Mutating a minibinder against a Halopelagius protein

The target is the halobacterial output domain-containing protein from Halopelagius.

Target sequence: MGERAEPYERDGSDGKTVVLRHDWDGACGVAVTVARAAAEAWTGDQTDALSLPPVGSVIDTDALERLFASLNREPSVRPNTDESELAFVRFKYVGYEVSVREDGRVTVEEHPY

Starting minibinder: PAEVRRFTRELAAELPGGRATAVYAYRRVGPNVYDLDLRLVFETPAERQEIEARLRVTGAEREVEREAVRILRALVQ

Every structure and effect described here comes from computer prediction, and none has been measured.

1. The first mutant, L15S, replaces a binder loop leucine that has no lasting contact with the target. Modeling suggests that the binder gains affinity over the starting design. Ser15 makes no steady contact either, so the interface does not explain the gain, though a small polar residue may suit this loop. L15S is kept, and this mutant becomes the current lead.

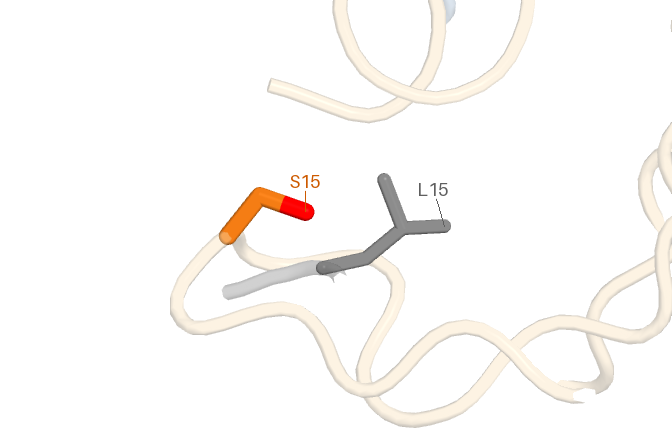
L15S with the old binder laid onto the new pose, the old side chain in gray and the new in orange; target residues, blue in close-ups, are too distant to appear here. In every panel, a dashed line is a polar contact in that particular model; the text goes by what most predictions agree on, which may be fewer bonds.

2. L75E puts glutamate on the binder's helix, where Leu75 rests against the target's Ile59. Per the model, this probably lowers affinity sharply. No reliable bound arrangement emerges, so there are no new contacts to inspect. A likely reason is the cost of stripping water from a charged group to place it against a hydrophobic side chain. Leu75 stays.

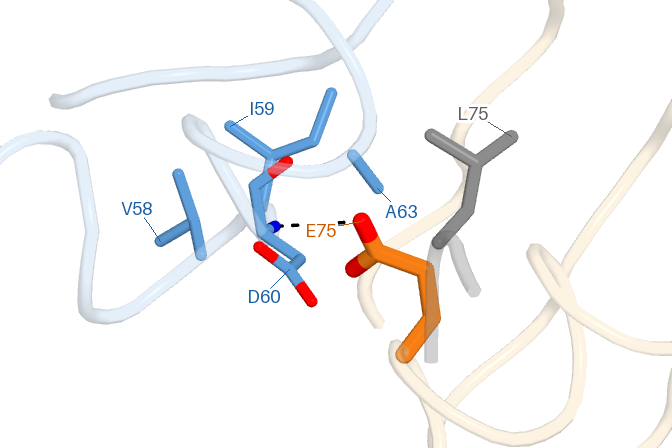
L75E beside the target's Val58, Ile59, Asp60 and Ala63.

3. E52K and Q77D come together. The binder's Glu52, on its fourth strand, forms a backbone hydrogen bond and a salt bridge with the target's Arg90, while its terminal Gln77 grazes the target's Asp60. Carrying both mutations, the binder is predicted to bind worse than the current lead. Lys52 keeps the backbone bond but loses the salt bridge, Asp77 still grazes Asp60, and the binder's Arg54 loses its hydrogen bond to the backbone of the target's Ser84. Each mutation brings like charges together, so either could be responsible. Both are dropped.

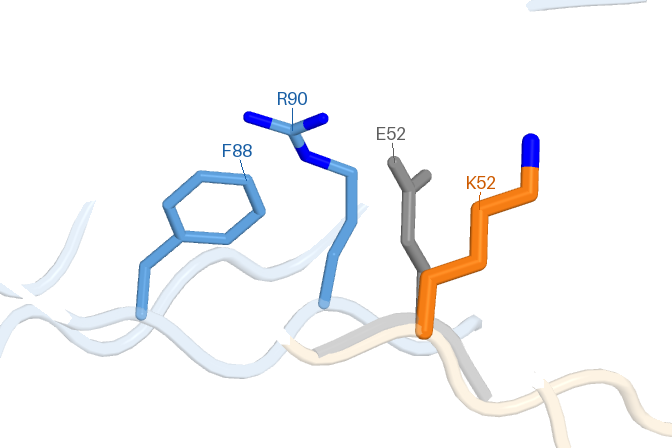
E52K with the target's Phe88 and Arg90.

4. L11F enlarges a leucine on the binder's first strand that has no steady partner on the target. With this mutation, the interaction is expected to be essentially unaffected. Phe11 also stays out of the interface. The bond from binder Arg54 to target Ser84 disappears again, which suggests that it matters little. The current lead keeps Leu11.

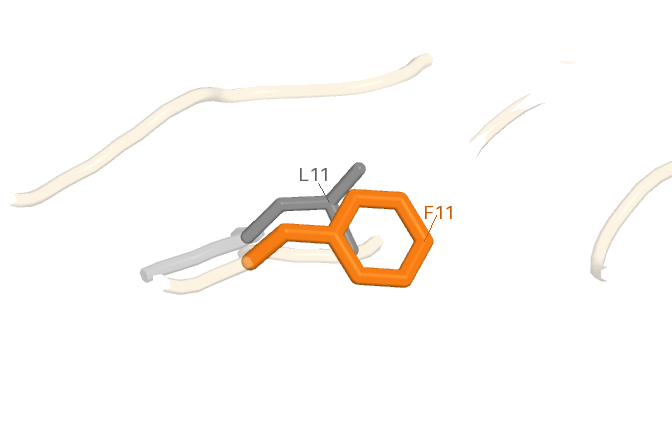
L11F, with no target residue near enough to draw.

5. A12P and G59V alter the binder's first strand and one of its loops, at residues that do not engage the target. Set against the current lead, this mutant is predicted to bind tighter. Neither new residue makes steady contact, but the interface shifts. The binder's Leu75 gains a backbone hydrogen bond with the target's Asp60, and binder Glu47 settles against target Lys92. Meanwhile, binder Ala53 eases off target Val89, the Arg54 bond to target Ser84 goes, and binder Arg56 approaches the like-charged target Arg78. Adding proline and removing glycine both restrict a backbone, which may change how the binder sits, but their effects cannot be separated. Both join the current lead.

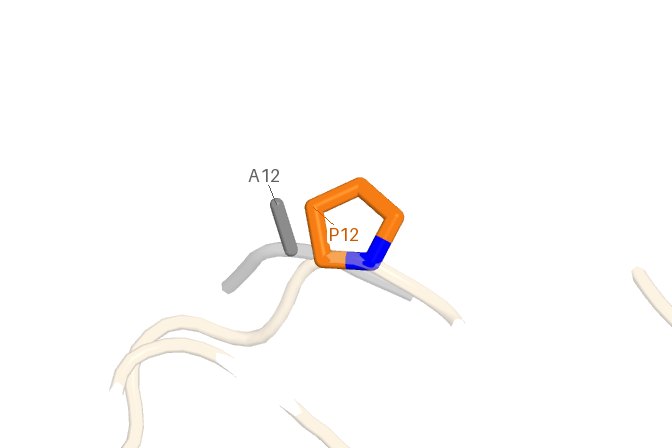
A12P, with no target residue within drawing range.

6. Q49R and L75V are next. The binder's Gln49 brushes the target's Val58 and Lys92, while its Leu75 now nestles against the target's Ile59, Ala63 and Leu64. The verdict on this pair: predicted affinity falls far below that of the current lead. Arg49 hydrogen-bonds to the Val58 backbone, and Val75 keeps the Asp60 backbone bond and the Ile59 contact but no longer packs against Ala63 or Leu64. Binder Glu47 also leaves target Lys92. Valine is probably too short to cover the hydrophobic patch, although Q49R may share the blame. Neither is kept.

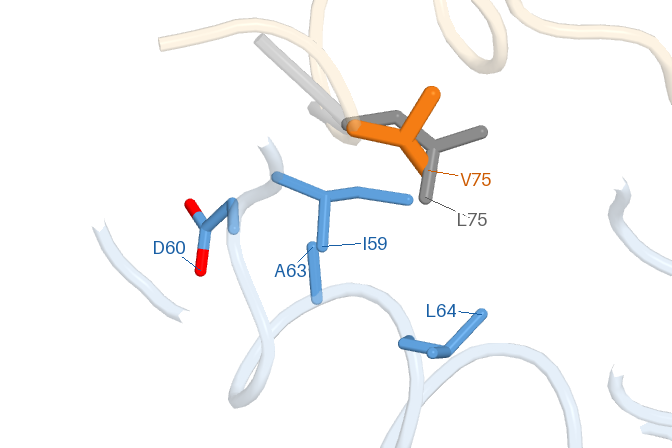
L75V among the target's Ile59, Asp60, Ala63 and Leu64.

7. A53L adds bulk on the binder's fourth strand, where Ala53 only skims the target's Phe88 and Val89. Modeling suggests that the binder loses a great deal of affinity. Leu53 does pack against the target's Leu67 and Val89, but binder Leu75 loses its backbone bond to target Asp60, and binder Glu47 comes off target Lys92. The larger side chain may act as a wedge, making local contacts while unseating others. Ala53 stays.

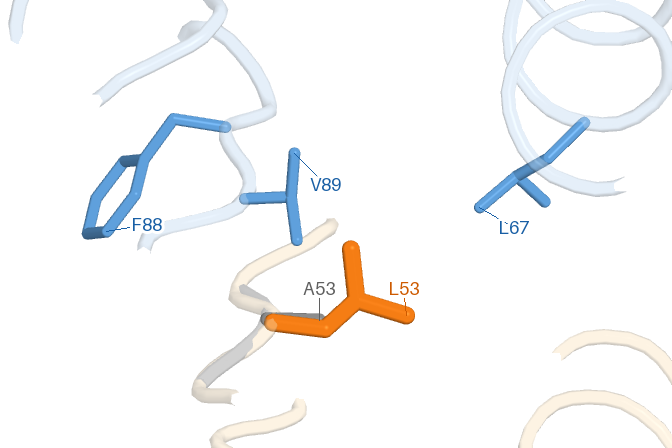
A53L with the target's Leu67, Phe88 and Val89.

8. L55I changes a leucine further along the same strand, one in light contact with the target's Leu67 and Ala87. Per the model, the mutation probably lowers affinity. Ile55 presses on the target's Leu67 and Leu71, while binder Leu75 loses its packing against target Ala63 and binder Glu47 against target Lys92. Isoleucine branches closer to the backbone than leucine, and that shape may nudge the binder out of position. The current lead is unchanged.

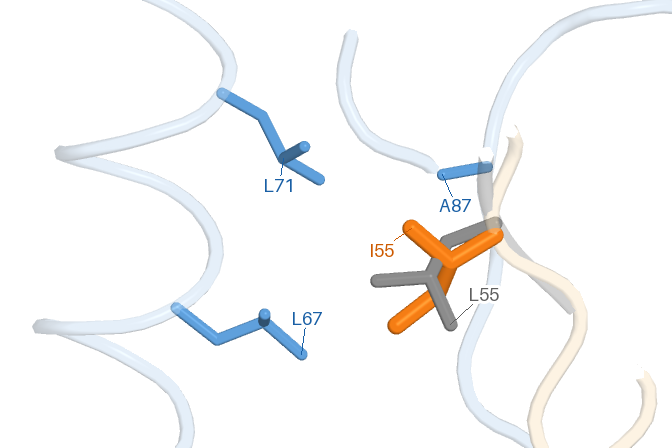
L55I near the target's Leu67, Leu71 and Ala87.

9. A13L replaces an alanine on the binder's first strand that has no regular contact with the target. Carrying A13L, the binder is predicted to bind better than the current lead. Leu13 has no steady target contact either, and the other contacts hold, so they offer no explanation. Better packing within the binder is one possibility. A13L joins L15S, A12P and G59V in the current lead.

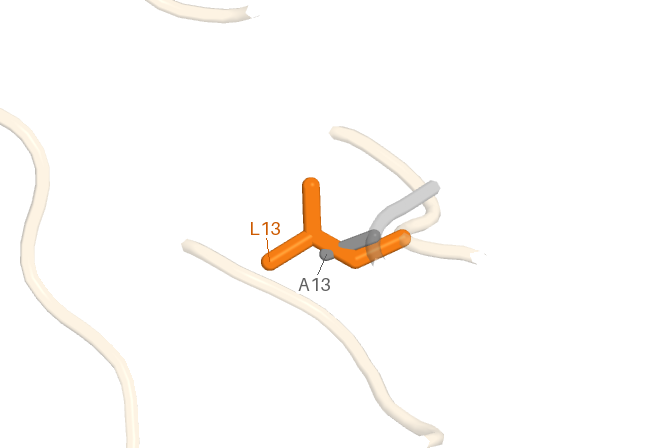
A13L, with no target residue close enough to show.

10. E52L is paired with L75M. The binder's Glu52 lies against the target's Phe88 and bonds with its Arg90, and binder Leu75 covers target Ile59, Ala63 and Leu64. In this mutant, the interaction is expected to be about as favorable as before. Leu52 keeps the backbone bond to Arg90 and trades the salt bridge for packing against that residue. Met75 preserves leucine's contacts and also reaches the target's Leu67. Flexible, hydrophobic methionine seems a fair substitute and the salt bridge seems replaceable, though a gain at one site could mask a loss at the other. Neither is adopted.

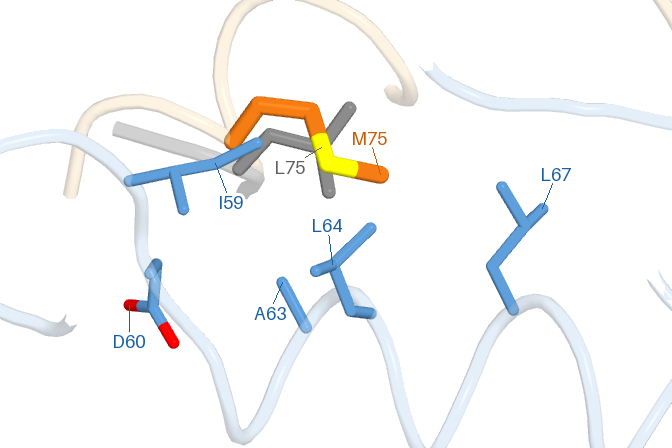
L75M with the target's Ile59, Asp60, Ala63, Leu64 and Leu67.

11. A60P places proline in a binder loop, where Ala60 makes no lasting target contact. Compared side by side, mutant and current lead are predicted to bind about the same. Pro60 stays off the target too, and binder Gln49 stops packing against target Lys92 at no evident cost. The loop seems to accept proline without benefiting, and Ala60 remains.

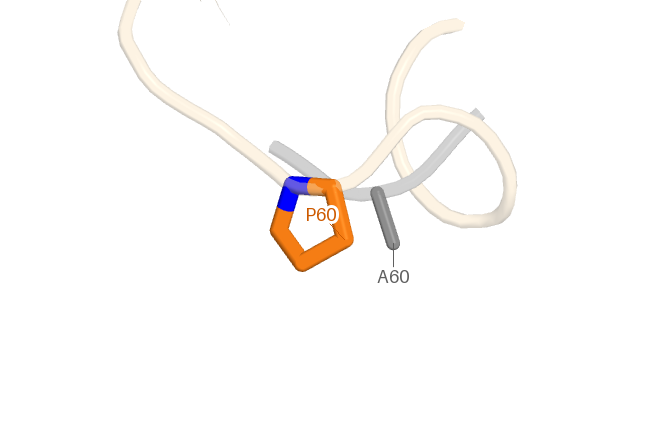
A60P, with the target too far away to be drawn.

12. L75Y and Q77G change the end of the binder, where Leu75 sits on the hydrophobic patch and Gln77 lightly meets the target's Asp60. The result for this pair: computed affinity is greatly diminished versus the current lead. Tyr75 still contacts the target's Ile59, Ala63 and Leu64, but its backbone bond to Asp60 is gone. Gly77 makes no steady contact, and binder Ile71 lifts off target Leu67. The rigid ring may prop the helix away from the target, and glycine may loosen the helix end. Both are discarded.

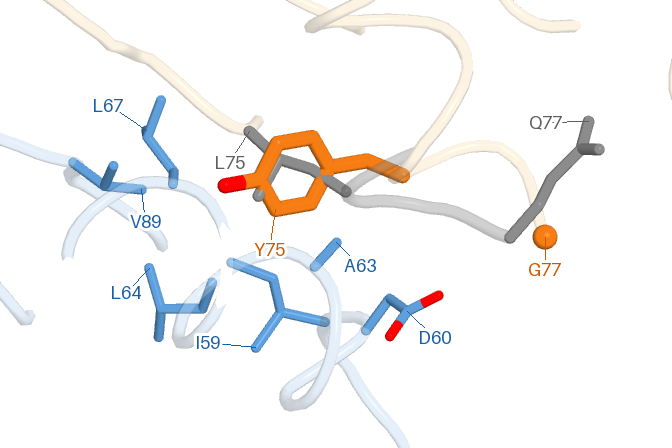
L75Y and Q77G with the target's Ile59, Asp60, Ala63, Leu64, Leu67 and Val89.

13. A53M and I71Y enlarge two binder residues: Ala53, just touching the target's Phe88 and Val89, and the helix residue Ile71, which leans on the target's Leu67. Modeling suggests that the binder loses affinity. Met53 reaches target Leu67 and Val89, Tyr71 meets target Leu67 and Leu71, and binder Arg56 gains a salt bridge with target Glu85. However, binder Leu75 loses both its Ile59 contact and its Asp60 backbone bond. As with A53L, extra bulk may displace the end of the helix, though either mutation could contribute. Neither is carried forward.

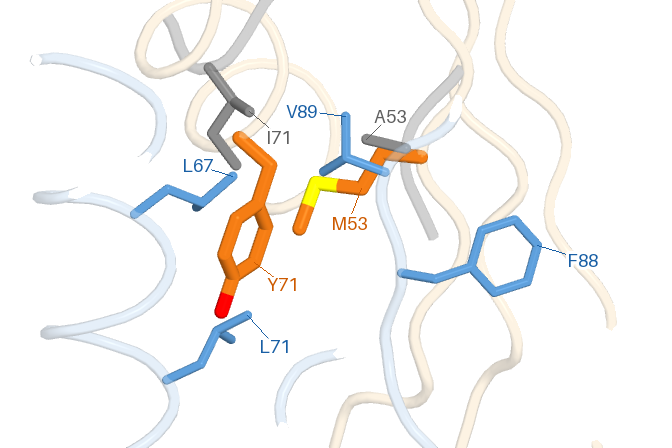
A53M and I71Y beside the target's Leu67, Leu71, Phe88 and Val89.

14. Y34F removes the hydroxyl from a tyrosine on the binder's third strand that does not engage the target. Per the model, this probably leaves affinity about where it was. Phe34 likewise stays clear, and only the packing of binder Gln49 against target Lys92 is lost. The hydroxyl appears unimportant to the interface. The current lead keeps Tyr34.

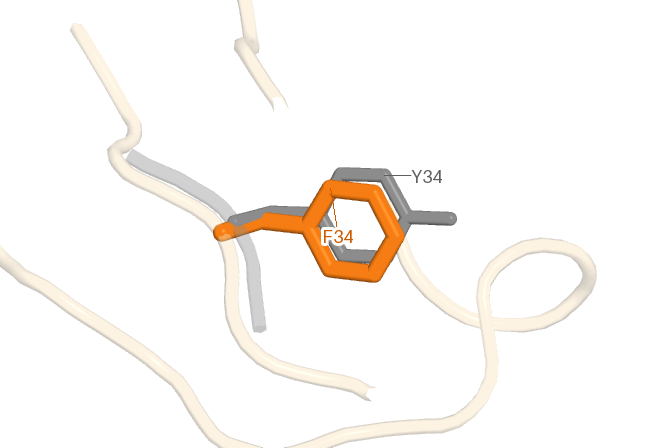
Y34F, with no target residue in range.

15. R48H and A74Y change binder residues at the fringe of the interface: Arg48 grazes the target's Lys92, and Ala74 the target's Asp60 and Ala63. Carrying the pair, the binder is predicted to bind worse than the current lead. His48 still only grazes Lys92, while Tyr74 lies against the target's Ala63 and Arg66. Binder Leu75 loses its hold on Ala63, and binder Ile71 on target Leu67. Tyrosine may be crowding out its helix neighbors, but an effect of R48H cannot be excluded. Both are dropped.

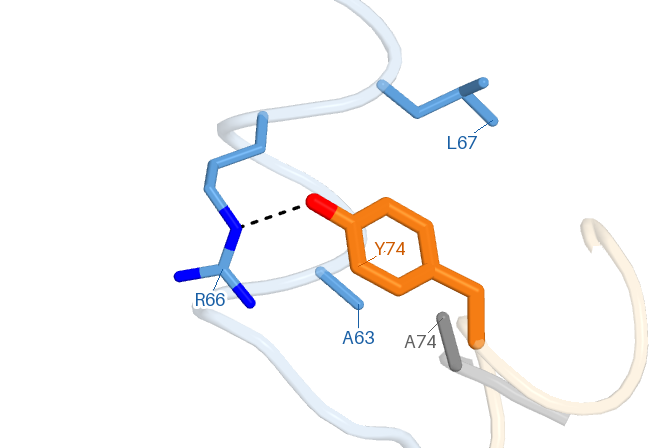
A74Y with the target's Ala63, Arg66 and Leu67.

16. L75W and V76N replace the binder's Leu75, which covers the target's Ile59, Ala63 and Leu64, and its neighbor Val76, which skims the target's Asp60. With these mutations, the interaction is expected to be disfavored. Trp75 keeps Ile59 and reaches the target's Val89, but gives up Ala63, Leu64 and the Asp60 backbone bond. Asn76 has no steady contact. Tryptophan is probably too large to sit as leucine does, and asparagine, a poor helix former, may add to the loss. The current lead stands.

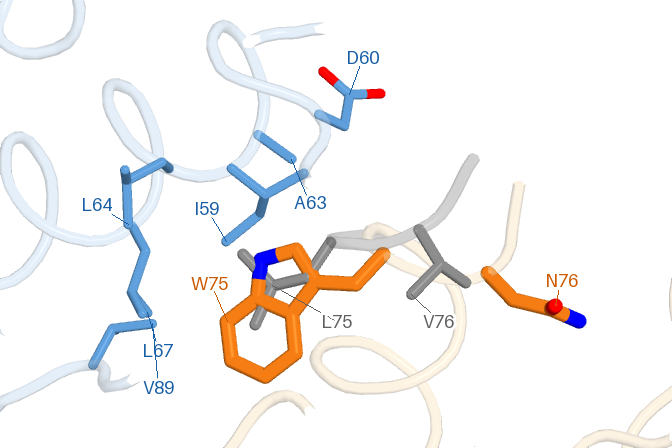
L75W and V76N with the target's Ile59, Asp60, Ala63, Leu64, Leu67 and Val89.

17. Y24F trims the hydroxyl from a tyrosine on the binder's second strand, which has no consistent target contact. Weighed against the current lead, the mutant is predicted to bind about equally well. Phe24 remains outside the interface, which probably explains the lack of effect, and new packing between binder Leu55 and target Leu71 brings no clear benefit. The mutation is not kept.

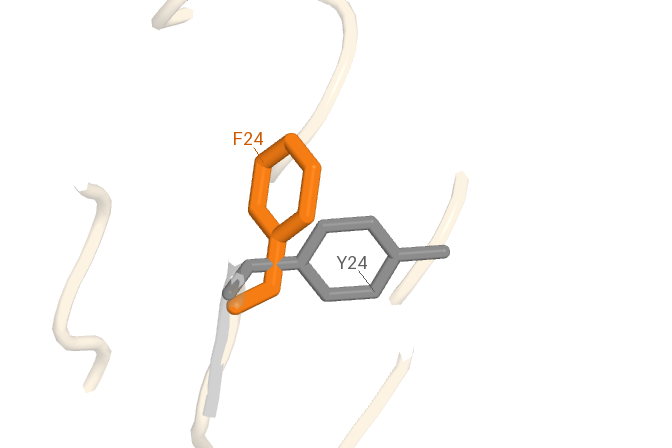
Y24F, with no target residue near enough to appear.

The best design overall is mutant 9, which carries A12P, A13L, L15S and G59V. Its interface is modeled with confidence, and it is predicted to bind far better than the starting design.

Final sequence: PAEVRRFTRELPLESPGGRATAVYAYRRVGPNVYDLDLRLVFETPAERQEIEARLRVTVAEREVEREAVRILRALVQ

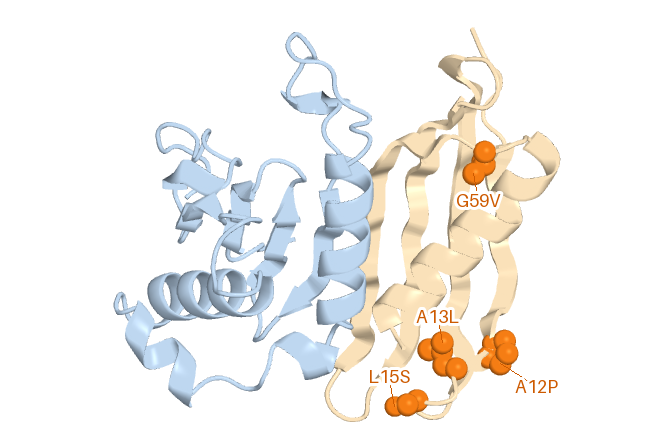
The whole final complex, with the target in pale blue, the binder in pale orange and the side chains that differ from the start as orange spheres.

For this target, the predictions favor a binder that pairs a strand with the target's strand and lays a helix over the adjoining hydrophobic patch. On the binder's strand, Glu52 and Arg54 make backbone hydrogen bonds with the target's Arg90 and Phe88, respectively. Binder Glu47 forms a salt bridge with target Lys92, binder Gln49 bonds to that lysine's backbone, and binder Ile51 supplies hydrophobic contact with target Ile59. Glutamate suits position 52 and leucine appears tolerable, whereas a positive charge facing Arg90 is probably best avoided.

On the binder's helix, Ile71 meets target Leu67, and Leu75 covers target Ile59, Ala63 and Leu64 while its backbone bonds to Asp60. The predictions favor a medium-sized, nonaromatic hydrophobic side chain at 75, meaning leucine or perhaps methionine. Glutamate there is strongly disfavored, and valine, tyrosine and tryptophan all fare poorly, though each was tried alongside another mutation.

Nearby, the predictions favor keeping binder Ala53 small, probably Ala74 too, and leucine over isoleucine at 55, since new packing at these sites comes with lost contacts at Leu75. Every predicted gain comes from positions with no steady target contact, so the favored approach is to preserve this close fit, avoid crowding it, and vary the scaffold around it.